Researcher: The target is the bacterial SOS-response repressor and protease LexA, possibly a single domain of it: MLALSIVLKENRTNSNLSQEELAYRSNLDRIYISLLERGKRKPTLHALFSISSGLEIKTSDLIKQIESLL

The binder is a nanobody that starts as: EVQLVESGGGLVQPGRSLTLSCAASGFTGPPAYSGWYRQAPGKQRELVAAISSLVIGYADSVKGRFTISRDNAKNSIYLQMNSLRPEDTALYYCAAIDERYYTIYWGQGTQVTVSS

Where do they meet?

Modeller: Numbering runs sequentially along each chain, not by an antibody scheme. The site is mainly two helical stretches of the target, L2 to N14 and K64 to L69. The nanobody's CDR2 lies against the first, CDR3 against the second, and Y33 in CDR1 spans both, with framework residues Y37 and L47 alongside. All structures and binding effects here are computed, and none has been tested by experiment.

Researcher: Each step is compared with the parent, the best design so far. The first mutation is S52K, at a CDR2 serine that hydrogen-bonds to target E10. What happens?

Modeller: Predicted binding is much weaker. The lysine forms a salt bridge with E10, but binder Y33 and L54 lose their packing against that glutamate, and the L54 backbone loses its hydrogen bond to it. The long side chain probably disrupts more than the charge pair repays.

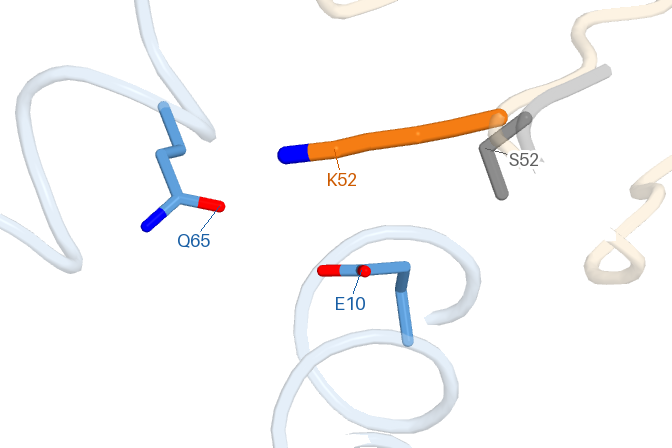
S52K near target E10 and Q65, with the old side chain gray, the new one orange and target residues blue. Dashes in these pictures mark polar contacts in a single prediction; the description keeps to bonds found in a majority of the models.

Researcher: Binder A50, in CDR2, only grazes target I6 and L69. What does A50L do?

Modeller: It is predicted to impair binding. Leucine does rest against both residues, but the hydrogen bonds from binder Y33 to target Q65 and from the binder's L54 backbone to target E10 disappear, as does binder V55's contact with I6. The added bulk may push its neighbors out of place.

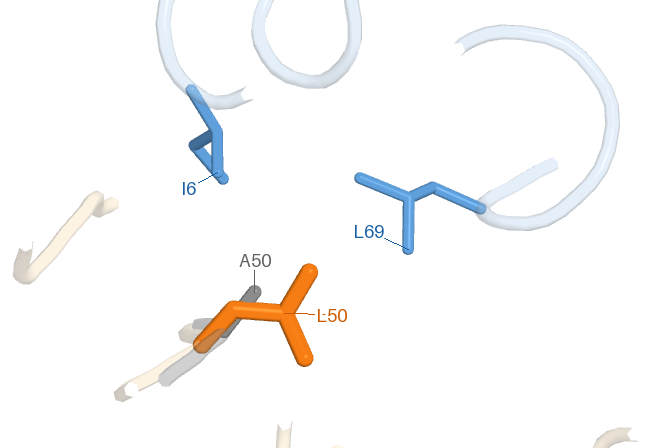
A50L with target I6 and L69.

Researcher: And G57N, where the CDR2 glycine lightly brushes target L2 and I6?

Modeller: This is expected to be a far weaker binder. No reliable bound arrangement emerges, so the new contacts are unknown. The position may lack room for a side chain, or need a backbone shape that glycine adopts easily.

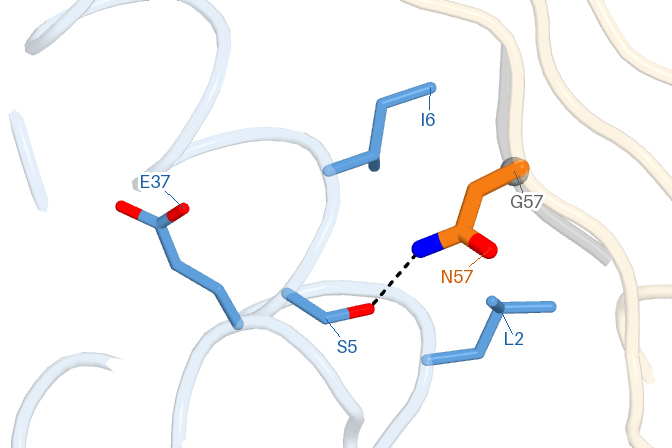
G57N with target L2, S5, I6 and E37.

Researcher: Binder E99, in CDR3, has no consistent contact with the target. How does E99R fare?

Modeller: It is predicted to improve binding, and this variant becomes the parent. Arginine finds no lasting partner either, so contacts do not explain the gain. Reversing the charge could affect the loop's shape or longer-range electrostatics.

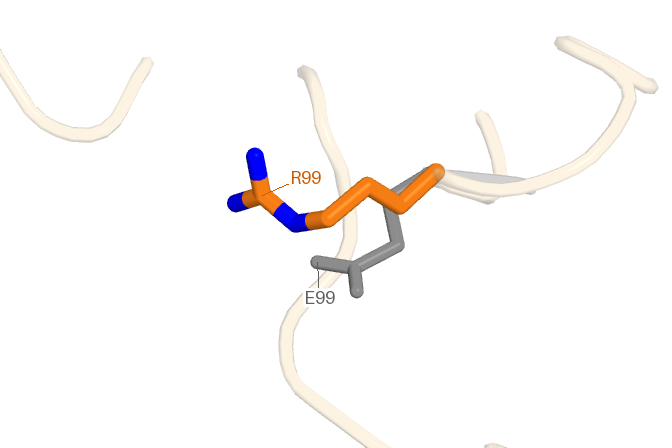
E99R, with no target residue close enough to be drawn.

Researcher: On that parent, what about G57R, at the glycine near target L2 and I6?

Modeller: Predicted binding is much weaker, and again the complex cannot be placed with confidence. Since a neutral amide and a long cation both fare badly, losing glycine itself is the likely problem.

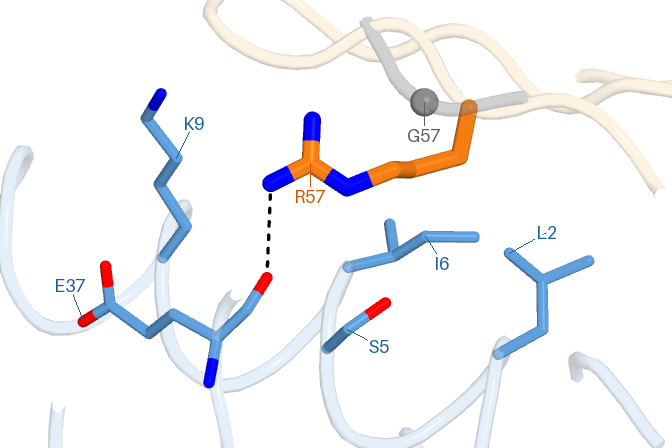
G57R with target L2, S5, I6, K9 and E37.

Researcher: Next door, binder Y58 just reaches target L2. What comes of Y58V?

Modeller: Predicted binding is about the same, so the parent stays. Valine makes equally marginal contact with L2, which suggests the aromatic ring adds little to this interface.

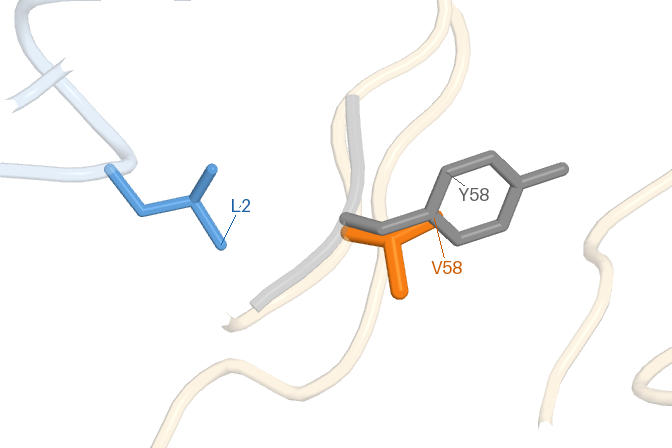
Y58V beside target L2.

Researcher: Binder Y33 lies against target I6, V7, E10, Q65 and L69, and hydrogen-bonds to Q65. What does Y33F do?

Modeller: It is predicted to impair binding severely. Phenylalanine keeps the other contacts but loses Q65 entirely. Although binder L47 gains contact with target L69, the hold on target E10 loosens: binder S52 stops packing against it, and S53 and the L54 backbone lose their hydrogen bonds. Only a hydroxyl is removed, so that group probably anchors the ring in a way that also helps seat CDR2.

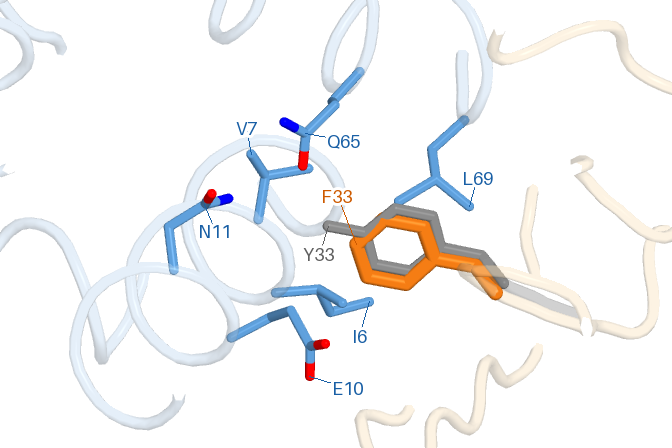
Y33F among target I6, V7, E10, N11, Q65 and L69.

Researcher: In CDR3, I104 makes glancing contact with target S68. How about I104L?

Modeller: That variant is expected to be a weaker binder. Leucine only skims S68 too, so the contacts offer no explanation. The different branching may suit the loop less well.

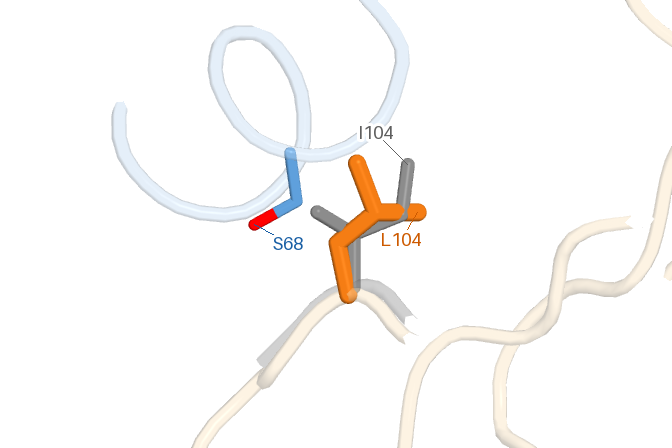
I104L beside target S68.

Researcher: What about Y33R, replacing the ring that sits between the target helices and bonds to Q65?

Modeller: Predicted binding is far weaker, with no dependable structure for the complex. Arginine can donate hydrogen bonds, but a flexible, charged chain is presumably a poor substitute for a ring against the target's nonpolar I6, V7 and L69.

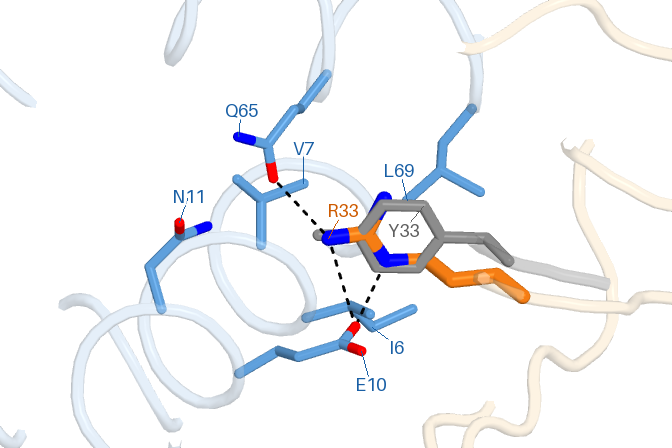
Y33R among target I6, V7, E10, N11, Q65 and L69.

Researcher: V55 in CDR2 rests against target I6, K9 and E10. What follows from V55A?

Modeller: Predicted binding is stronger, and the mutation joins E99R in the parent. Alanine keeps K9 and E10 while giving up I6, and binder Y37 loses its packing against target L69. Those losses do not account for a gain, but a smaller side chain may let CDR2 settle more comfortably against the helix.

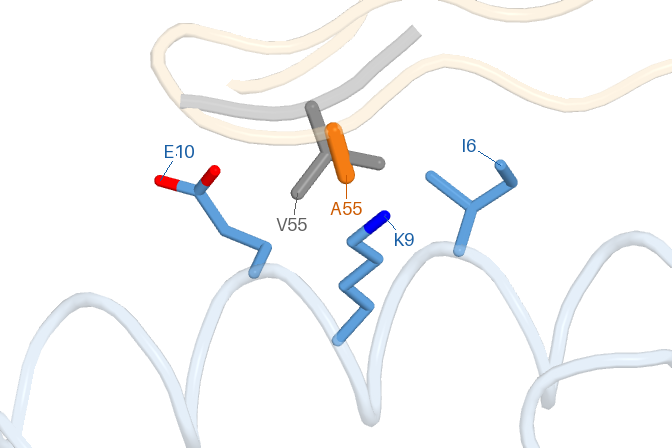
V55A with target I6, K9 and E10.

Researcher: Y101 in CDR3 is at the edge of contact with target K64. Does Y101W change anything?

Modeller: Predicted binding is essentially unchanged, and the mutation is not kept. Tryptophan stays just as peripheral, although binder Y37 regains its packing against target L69. The larger ring seems to find no more surface to cover.

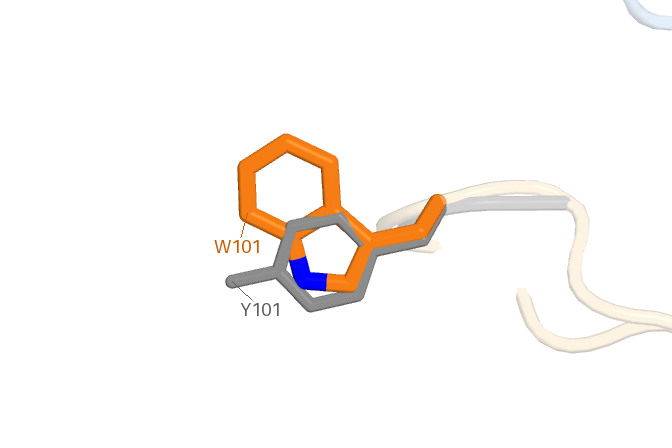
Y101W, with no target residue near enough to be shown.

Researcher: And A59S, at a CDR2 alanine that grazes target L2?

Modeller: It is expected to bind about as well as the parent, which stays in place. Serine also only brushes L2, and its hydroxyl apparently gains no useful partner.

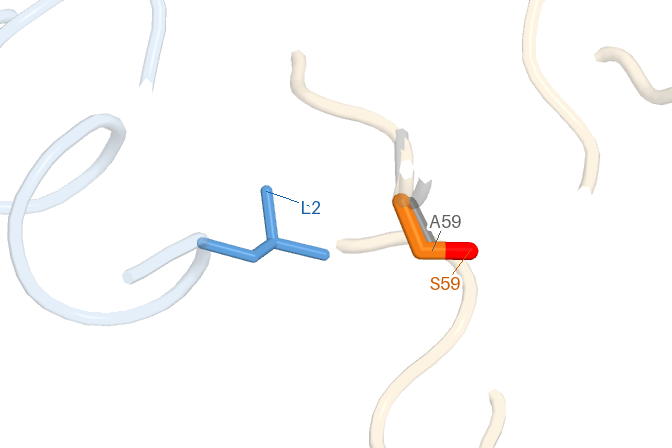
A59S beside target L2.

Researcher: Y33W puts a larger aromatic where tyrosine meets target I6, V7, E10, Q65 and L69. What is the result?

Modeller: It is expected to be a much weaker binder. Like phenylalanine, tryptophan loses Q65 and keeps the rest, and the same contacts from binder S52, S53 and L54 to target E10 vanish. Taken together, the replacements suggest that this position needs both a ring and a precisely placed hydroxyl.

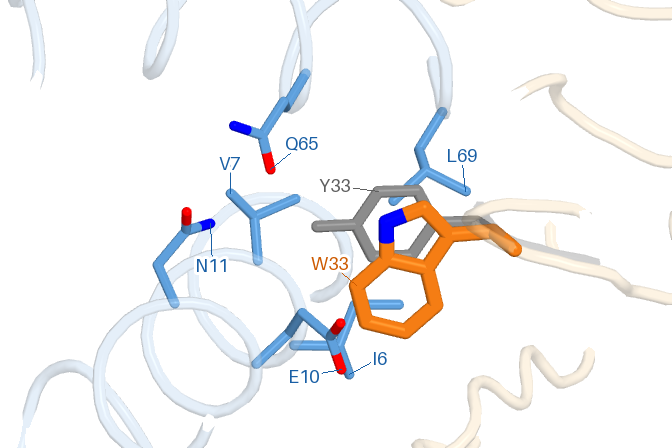
Y33W among target I6, V7, E10, N11, Q65 and L69.

Researcher: Back at the binder isoleucine that skims target S68, what does I104R do?

Modeller: It is predicted to improve binding and is carried into the parent. Arginine lies against S68 and hydrogen-bonds to the backbone of target S68, L69 and L70. The C-terminal end of a helix exposes carbonyl oxygens and carries partial negative charge, so a long, positive donor probably suits it in a way that isoleucine and leucine cannot.

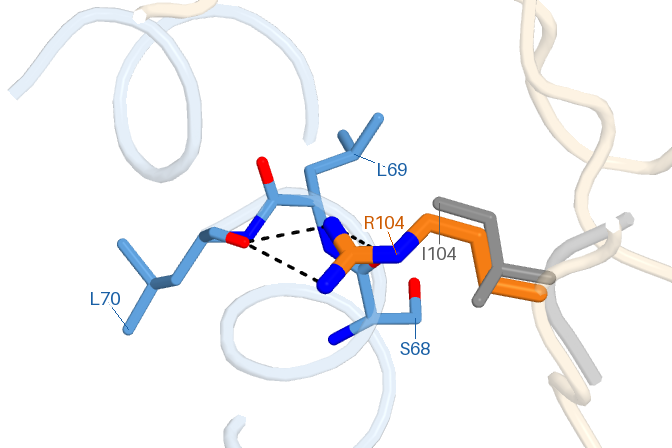
I104R with target S68, L69 and L70.

Researcher: With binder R104 bonded to that stretch of target backbone, how does R104K compare?

Modeller: Predicted binding is much the same, and arginine stays. Lysine bonds to the backbone of target S68 and L70, but lacks the bond to L69 and the packing against S68. Binder A50 also loses contact with target I6. A positive group reaching the helix end seems to matter more than the exact set of bonds.

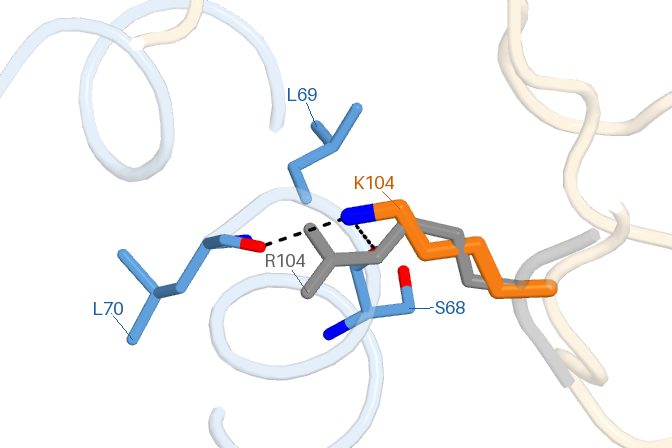
R104K with target S68, L69 and L70.

Researcher: The parent's A55 touches target K9 and E10. What happens with A55L?

Modeller: It is predicted to impair binding greatly. Leucine touches the same residues, but the binder loses contacts elsewhere: A50 with target I6, the L54 backbone bond to target E10, and the R104 bond to target L69. Alanine ranks above valine and leucine here, so bulk probably wedges the binder away from its best fit.

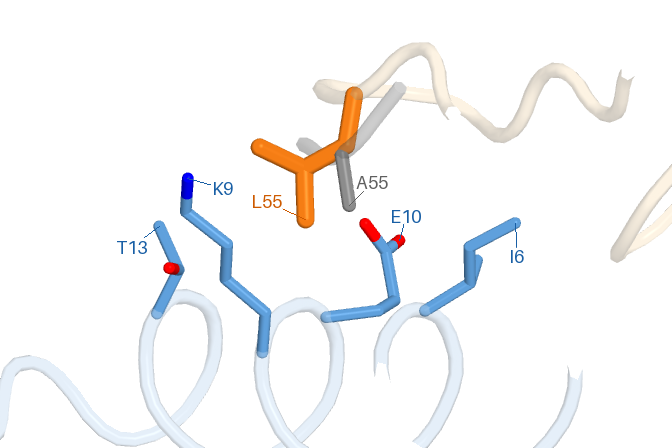
A55L with target I6, K9, E10 and T13.

Researcher: Which design ranks highest overall?

Modeller: The one carrying V55A, E99R and I104R: EVQLVESGGGLVQPGRSLTLSCAASGFTGPPAYSGWYRQAPGKQRELVAAISSLAIGYADSVKGRFTISRDNAKNSIYLQMNSLRPEDTALYYCAAIDRRYYTRYWGQGTQVTVSS

Its predicted binding is far stronger than the starting design's. The interface is modelled with confidence and also includes a salt bridge from framework D60 to target K40.

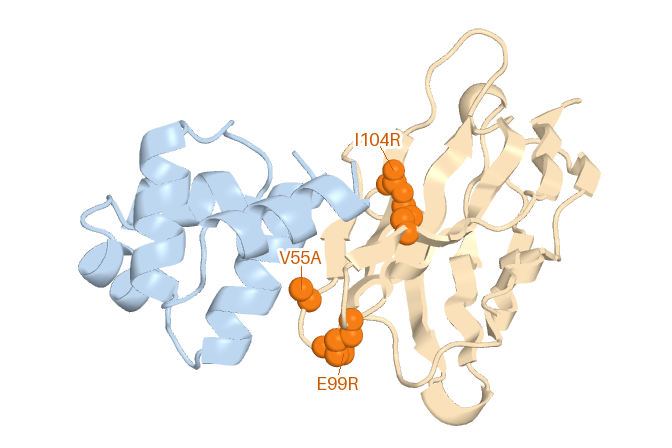
The whole final complex, with the target pale blue, the binder pale orange and the side chains that differ from the start as orange spheres.

Researcher: So what does this target want from a binder?

Modeller: The predictions favor tyrosine at binder position 33, covering target I6, V7 and L69 while bonding to Q65. They favor holding target E10 with the binder's small polar S52 and S53 and its L54 backbone. Nearby, the binder does best with alanine at 50 and 55 and glycine at 57. At 104, arginine or lysine suits the end of the target helix, and arginine is preferred to glutamate at 99 for reasons the contacts leave open.

Binder Y37, L47, I97 and Y102 supply further packing, though no step varies them, while positions 58, 59 and 101 tolerate the substitutions tried. The predictions argue against replacing Y33 or G57, or adding bulk at 50, 52 or 55, where even a new contact can come at the cost of the hydrogen bonding around target E10.